# Designing a nanobody against TusB

The target is the sulfurtransferase complex subunit TusB from Simiduia: MTTLHIVSKSLANADVQIALVTAQKKDAIVLIGDAVYALFDKSTIETKAKIFALSPDLNARGLDISTDTIQTIVELVDYAGFVKLTESHHPIVSWY

The starting binder is a 120-residue nanobody: QVQLQESGGGLVQAGGSLRLSCAASGSDFEEKTMGWYRQAPGKQRELLASINTVGYTKYADSVKDRFTISRDNAKNTVYLQINSLKPEDTAVYYCNSRDFYVSEPPEEYWGQGTQVTVSS

Structure prediction before any mutation:
Amino acid sequence: MTTLHIVSKSLANADVQIALVTAQKKDAIVLIGDAVYALFDKSTIETKAKIFALSPDLNARGLDISTDTIQTIVELVDYAGFVKLTESHHPIVSWY
Amino acid sequence: QVQLQESGGGLVQAGGSLRLSCAASGSDFEEKTMGWYRQAPGKQRELLASINTVGYTKYADSVKDRFTISRDNAKNTVYLQINSLKPEDTAVYYCNSRDFYVSEPPEEYWGQGTQVTVSS
């Protein structure tokens, strides 16, 4: 299974945490909206799946990770990359 | 195990261009972040460019106007177009492959490098 999880709410929520810990290596998790703040509280991020963060949403919040070691565990994605994720994963599940 | 093989280096006049290629063997190329590094004699290896699994690119400030990274997942190949070459670009250029996973030790692989020599 190659599920895309689109997360826009706090990763501290129990339903999101269950999705994170049950996700498989080929699944993807993309943080959008306020969920991008999770990059600054790594304790909420525990998963086998790749973690992506939408760079426009970081920019809109004035968040800069260009020199942060978080970039060794999170991939950035622009809108074009986000579309690519939605095309390469099925099903798509939203957590808002 | 990923094996990386660079090609496209050589001797070039200042102002010239080269296209470096890195062919990857092994599975799951499309799931790897690919990068290009270089190391000049007596200097530390430096990151030049990276392209992640969804095509997001990053460049070192020193090269971002002149270098372009791209990938072709159908050919398991990453490219570095290097334009407006200067003698200070003379170095061995290395291809790099890595995974980004929160819960796993990083997996990282390097090619053997290709020499680029820029004459004035």
């Amino acid at each position: 299974m190659t599920t895309l999880h689109i997360v826009s709410k706090s990763l501290a929520n129990a339903d999101v945490q269950i999705a994170l810990v049950t996700a498989q290596k080929k699944d993807a998790i993309v943080l959008i909206g306020d969920a991008v703040y999770a990059l600054f509280d790594k304790s909420t991020i525990e998963t086998k799946a790749k973690i992506f963060a939408l760079s426009p949403d970081l920019n809109a919040r004035g968040l800069d990770i260009s020199t942060d070691t978080i970039q060794t565990i999170v991939e950035l994605v622009d809108y074009a990359g986000f579309v690519k994720l939605t095309e390469s994963h099925h099903p798509i599940v939203s957590w808002y | 195990q990923v094996q990386l093989q660079e090609s496209g280096g050589g001797l070039v006049q200042a102002g010239g261009s080269l296209r470096l290629s890195c062919a990857a063997s092994g599975s799951d190329f499309e799931e790897k972040t690919m990068g290009w590094y270089r190391q000049a004699p007596g200097k530390q290896r430096e990151l030049l460019a990276s392209i992640n699994t969804v095509g997001y690119t990053k460049y070192a400030d020193s090269v971002k106007d002149r270098f372009t990274i791209s990938r072709d997942n159908a050919k398991n190949t990453v490219y570095l177009q290097i334009n407006s070459l200067k003698p200070e670009d003379t170095a061995v250029y290395y291809c790099n492959s890595r995974d980004f996973y929160v819960s796993e030790p990083p997996e990282e692989y390097w090619g053997q490098g290709t020499q680029v020599t820029v004459s004035s």

The site spans target strands (Lys50 to Phe52, Glu75 to Asp78), helices (including Gln71 to Ile73, Lys84 and Leu85) and loops (including Lys25, Lys26, Ile45 and Thr47 to Ala49). Numbering is sequential along each chain, not an antibody scheme. All structures and binding effects here are computed rather than measured.

## 1. Y56N

The binder's Tyr56, in CDR2, lies against the target's Ser55, Leu76, Val77 and Asp78. Is Y56N worth making?

Probably not; binding is predicted to fall. Asn56 touches Val77 and hydrogen-bonds to Asp78, but that bond apparently cannot replace the ring's broad coverage.

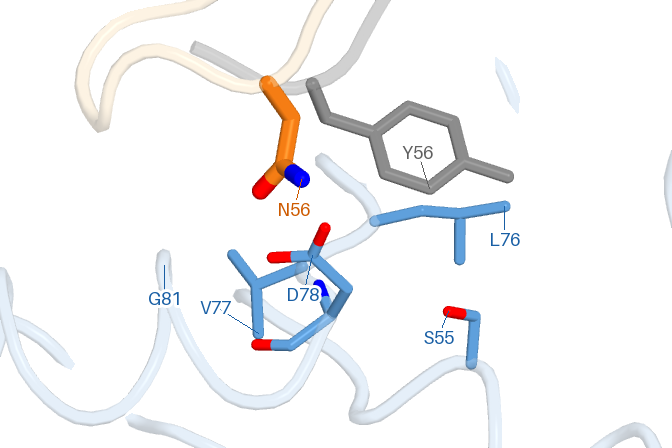
Y56N beside Ser55 and Leu76 to Asp78, with the old side chain gray, the new one orange and target residues blue. Each close-up shows one of several predicted models, with close polar atoms joined by dashes; the text counts only contacts that most of the models share.

## 2. D99R and F100G

In CDR3, Asp99 grazes the target's Lys50, while Phe100 rests on Thr72, Ile73 and Glu75. Would a variant with D99R and F100G be preferred over the running best?

No, it is predicted to bind far worse. No reliable pose emerges. Losing the ring or placing a positive charge near Lys50 could each hurt, and this step cannot separate them.

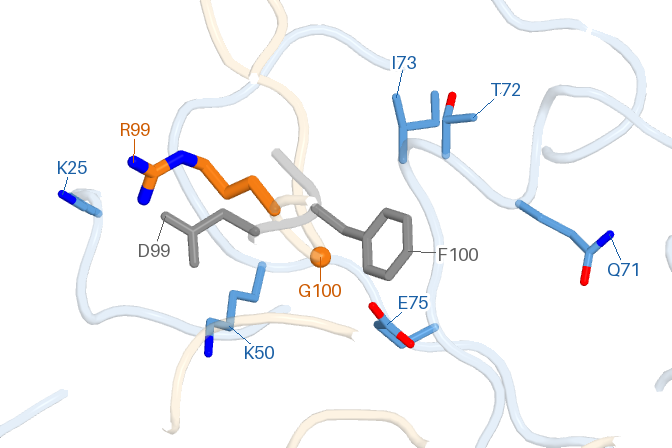
D99R and F100G near the target's Lys50, Thr72, Ile73 and Glu75.

## 3. Y101V

Tyr101 in CDR3 covers the target's Lys25, Ala49 and Lys50. Is the Y101V variant a stronger binder than the running best?

No, it is predicted to be weaker. Val101 reaches only Lys50, probably being too short to span the patch.

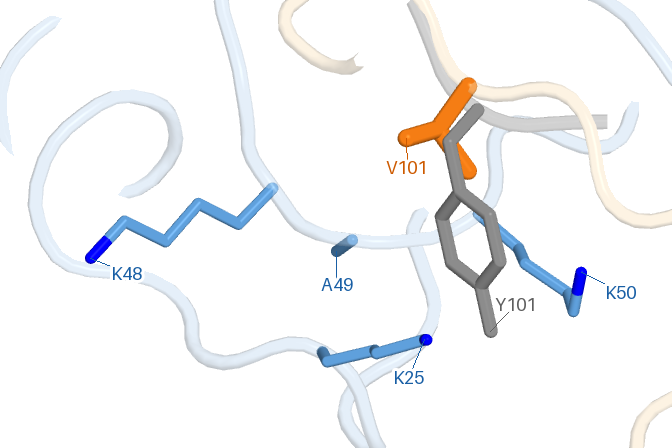
Y101V with the target's Lys25, Ala49 and Lys50.

## 4. N52V

Asn52 in CDR2 hydrogen-bonds to the backbone of the target's Leu76. Is N52V worthwhile?

Probably not; a large loss of binding is predicted. Val52 touches Glu75 but cannot make that bond. The binder's Thr53 also loses its hydrogen bonds to Glu75, and new contacts by Thr53 and Tyr56 do not compensate. Asn52 seems to hold the loop in position.

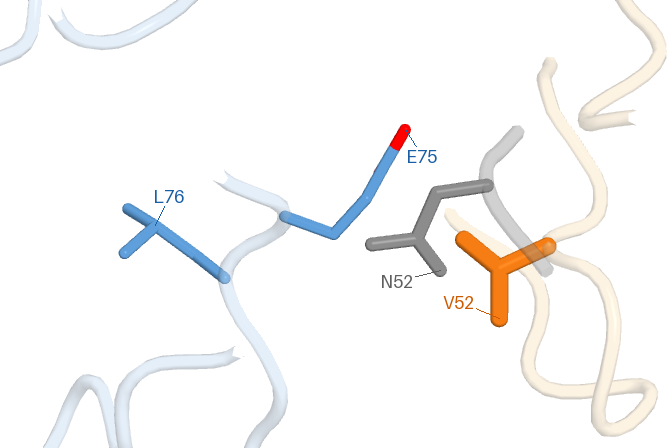
N52V beside the target's Glu75 and Leu76.

## 5. T33V

Thr33 in CDR1 hydrogen-bonds to the target's Glu75. Would the T33V variant be favored for engaging the target?

Yes, it is predicted to bind better, and it becomes the running best. The similarly sized Val33 sits against Glu75. The hydroxyl may be dispensable because the binder's Thr53 already bonds to this glutamate, though the contacts do not fully explain the gain.

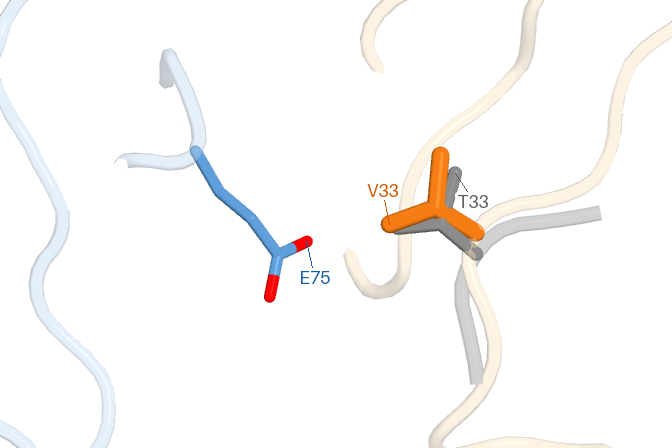
T33V next to the target's Glu75.

## 6. V102P

Val102 in CDR3 touches the target's Ile45 and Ile73. Does V102P make a stronger binder?

No, predicted binding is about equivalent, so Val102 stays. Pro102 adds contacts with Thr47 and Ile51, and the binder's Phe100 gains a backbone hydrogen bond to Lys50. Why these additions bring no benefit is unclear.

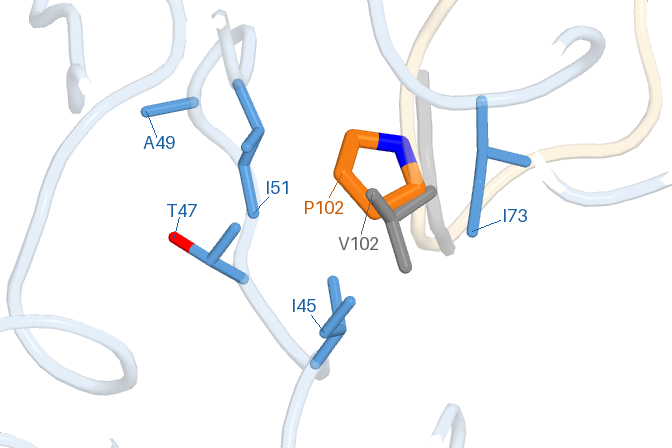
V102P among the target's Ile45, Thr47, Ile51 and Ile73.

## 7. Y56H

The binder's Tyr56 still spans the target's Ser55 and Leu76 to Asp78. Is Y56H worth adopting?

Probably not; weaker binding is expected. His56 retains only Leu76. As with asparagine, a smaller side chain seems to leave too much of this surface uncovered.

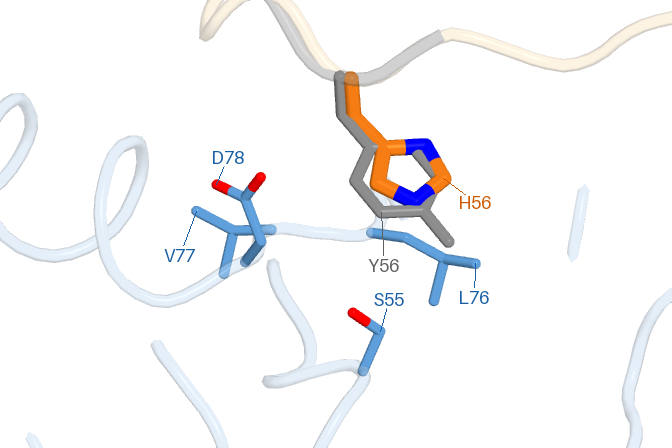
Y56H with the target's Ser55 and Leu76 to Asp78.

## 8. N52I

The binder's Asn52 now touches the target's Glu75 as well as bonding to the Leu76 backbone. Would N52I be preferred over the running best?

No, the running best is predicted to bind far better. The variant has no dependable pose. Like valine, isoleucine offers no side-chain hydrogen bond, which likely costs the loop its anchor.

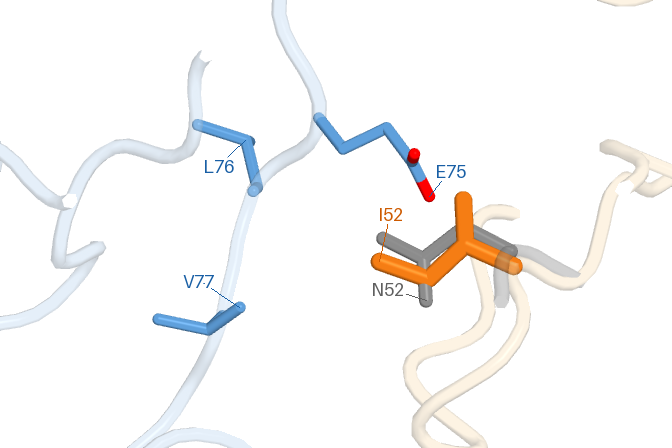
N52I laid onto the earlier design's pose, near the target's Glu75 to Val77.

## 9. F100I

The binder's Phe100 currently lies along the target's Gln71, Thr72 and Ile73. Is the F100I variant a stronger binder?

Yes, it is predicted to be stronger, and it joins T33V in the running best. Ile100 nestles against Ile73 and Val74, and its backbone hydrogen-bonds to Lys50. A compact, branched side chain may fit this hydrophobic spot better than a ring.

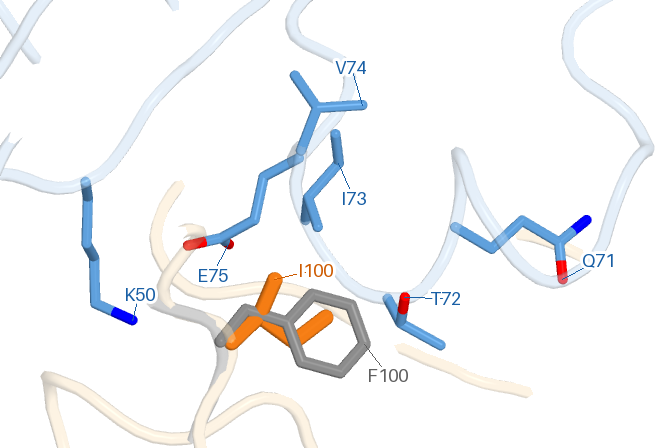
F100I beside the target's Lys50 and Gln71 to Glu75.

## 10. G55D and V102P

Gly55 in CDR2 has no lasting target contact, while Val102 touches the target's Ile45, Thr47 and Ile73. Are G55D and V102P worth making together?

Probably, yes. A gain in binding is predicted, and both are carried forward. Asp55 forms a salt bridge with the target's Lys84, and Pro102 meets Ile45, Thr47 and Ile51. V102P alone made little difference in step 6, which hints at the salt bridge, but that was an earlier design and G55D is untested alone.

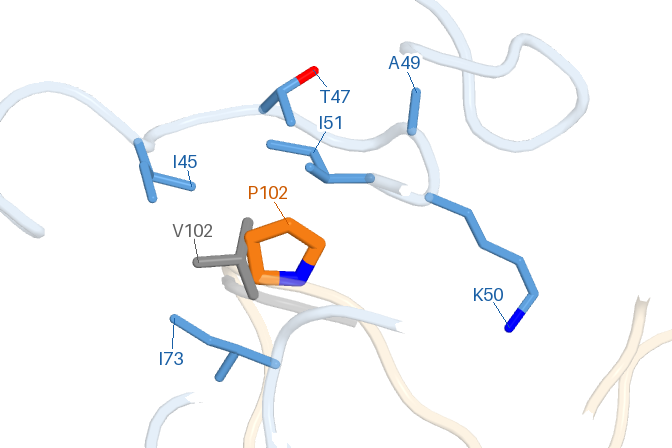
V102P near the target's Ile45, Thr47, Ile51 and Ile73.

## 11. S103T

Ser103 in CDR3 hydrogen-bonds to the backbone of the target's Thr47. Would S103T be the better choice for engaging the target?

No; neither is predicted to bind appreciably better, so serine stays. Thr103 keeps the bond and adds contact with Glu46. The hydroxyl they share probably does the useful work.

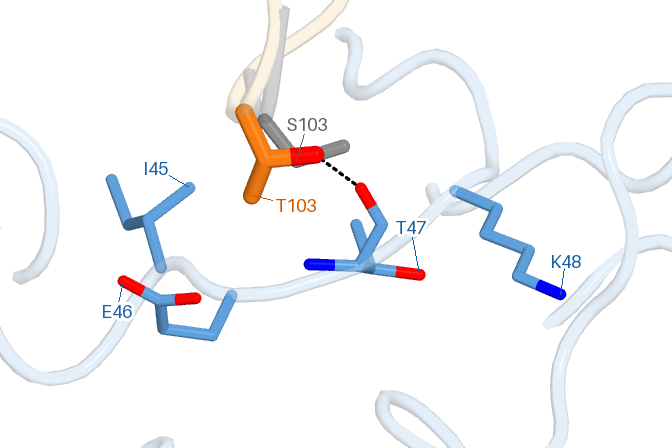
S103T alongside the target's Ile45 to Lys48.

## 12. N52H

The binder's Asn52 continues to touch the target's Glu75 and bond to the Leu76 backbone. Does N52H give a stronger binder?

No, it is predicted to be far weaker, with no convincing pose. Histidine can form hydrogen bonds, so polarity alone appears insufficient. The position probably needs asparagine's size and geometry.

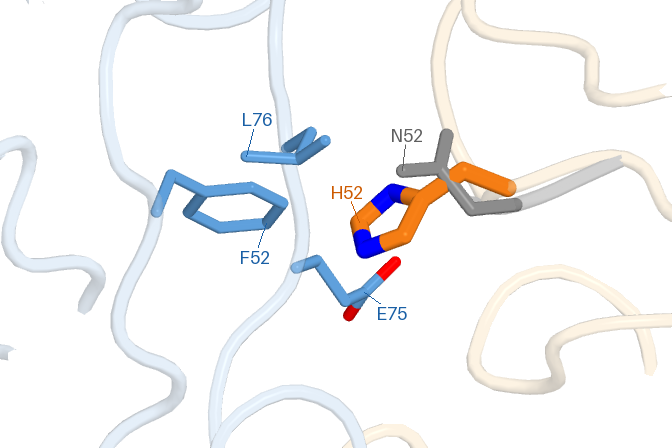
N52H laid onto the earlier design's pose, near the target's Phe52, Glu75 and Leu76.

## 13. D28N

Asp28 in CDR1 forms a salt bridge with the target's Lys26. Is D28N worth it?

Not for binding; little change is expected, and Asp28 stays. Asn28 makes no persistent target contact, suggesting that the bridge contributes little, perhaps because water competes for both charges.

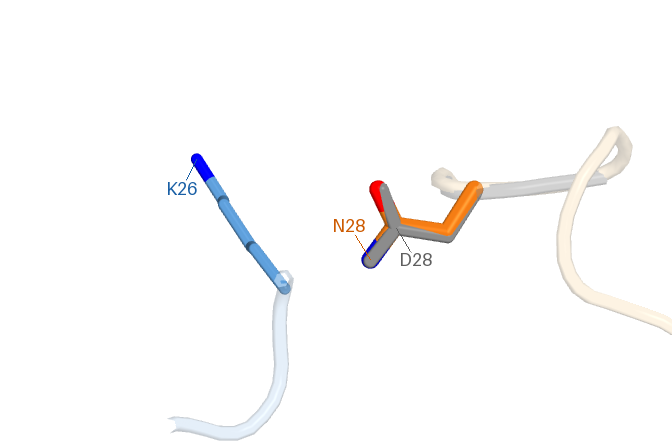
D28N near the target's Lys26.

## 14. Y101Q

The binder's Tyr101 rests across the target's Lys25, Ala49 and Lys50. Would Y101Q be preferred over the running best?

No, the running best is predicted to bind better. Gln101 only brushes Lys25, Lys48, Thr72 and Ile73. The binder's Asp99 gains a salt bridge to Lys50, but Ile100 loses touch with Val74. Like valine, glutamine lacks the flat face that likely suits the lysines' hydrocarbon stems.

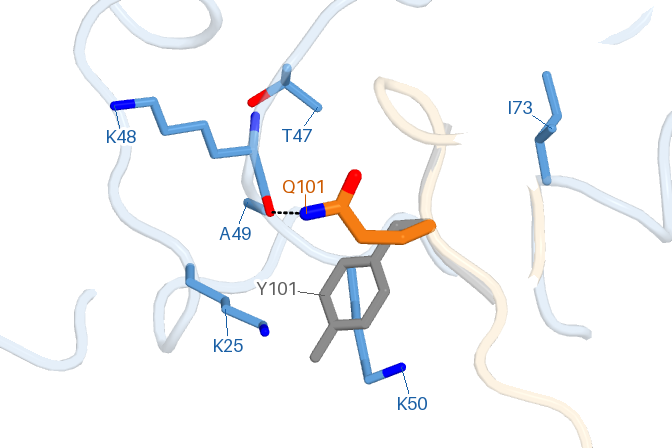
Y101Q with the target's Lys25, Lys48 to Lys50 and Ile73.

## 15. I100G

The binder's Ile100 contacts the target's Ile73, Val74 and Glu75, and its backbone bonds to Lys50. Is the I100G variant a stronger binder?

No, it is predicted to be weaker. Gly100 merely skims Lys50, Thr72 and Ile73. The binder's Pro102 picks up Ile73 and Ser103 gains a backbone-to-backbone bond with Thr47, but these apparently cannot offset the missing hydrophobic side chain.

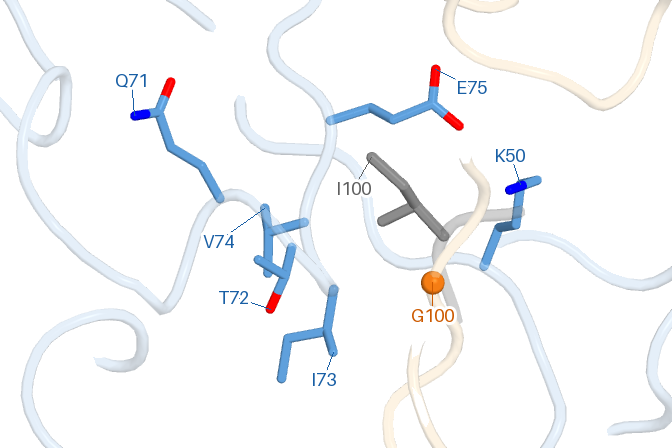
I100G near the target's Lys50 and Gln71 to Glu75.

## 16. E31D and Y101W

The backbone of Glu31 in CDR1 bonds to the target's Lys50, and Tyr101 covers Lys25, Ala49 and Lys50. Are E31D and Y101W worth making together?

Not for binding; about the same strength is expected, so neither is kept. Asp31 retains the backbone bond, leans on Lys50 and forms a salt bridge with Lys26. Trp101 covers the same residues as tyrosine. Both may be tolerated, although opposing effects could cancel.

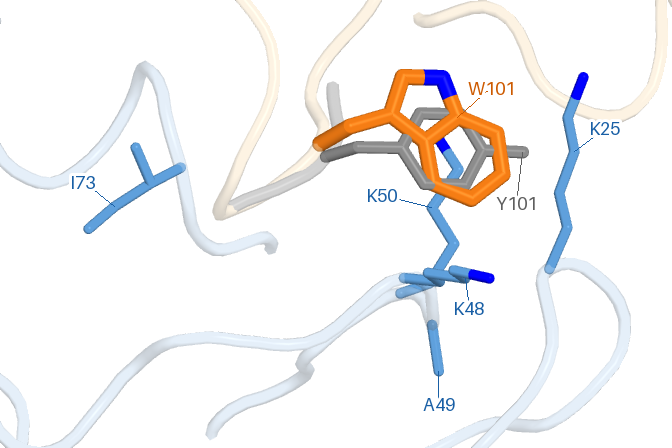
Y101W beside the target's Lys25, Ala49 and Lys50.

## The resulting design

The best design overall carries T33V, G55D, F100I and V102P: QVQLQESGGGLVQAGGSLRLSCAASGSDFEEKVMGWYRQAPGKQRELLASINTVDYTKYADSVKDRFTISRDNAKNTVYLQINSLKPEDTAVYYCNSRDIYPSEPPEEYWGQGTQVTVSS

It is predicted to bind far better than the starting nanobody, with a confidently modelled interface.

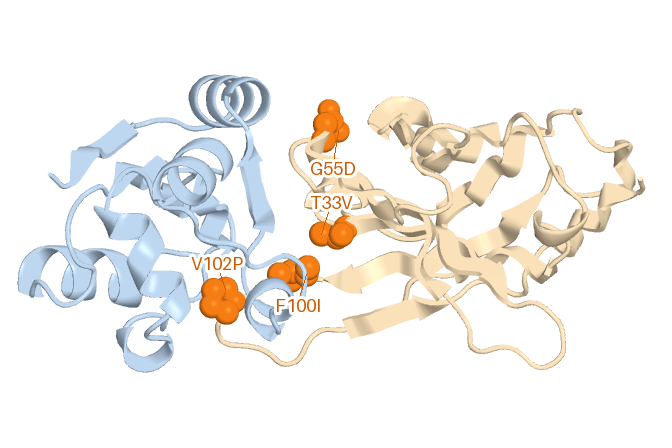
The whole final complex, with the target pale blue, the binder pale orange and side chains that differ from the start as orange spheres.

## What this target wants

The predictions favor a precise CDR2 fit along the target's Glu75 to Asp78 strand. The binder's Asn52 bonds to the Leu76 backbone, Thr53 bonds to Glu75, and Tyr56 supplies a broad ring. Nearby, valine is favored over threonine at binder position 33.

In CDR3, they favor isoleucine at 100, against the target's Ile73 and Val74, and a large aromatic at 101, across Lys25, Ala49 and Lys50. Asp55, facing the target's Lys84, and Pro102 are favored as a pair. Serine or threonine serves at 103, and the charge at 28 appears optional.

Above all, the predictions advise against valine, isoleucine or histidine at binder position 52, and against combining D99R with F100G. They also disfavor glycine at 100 and smaller side chains at 56 or 101.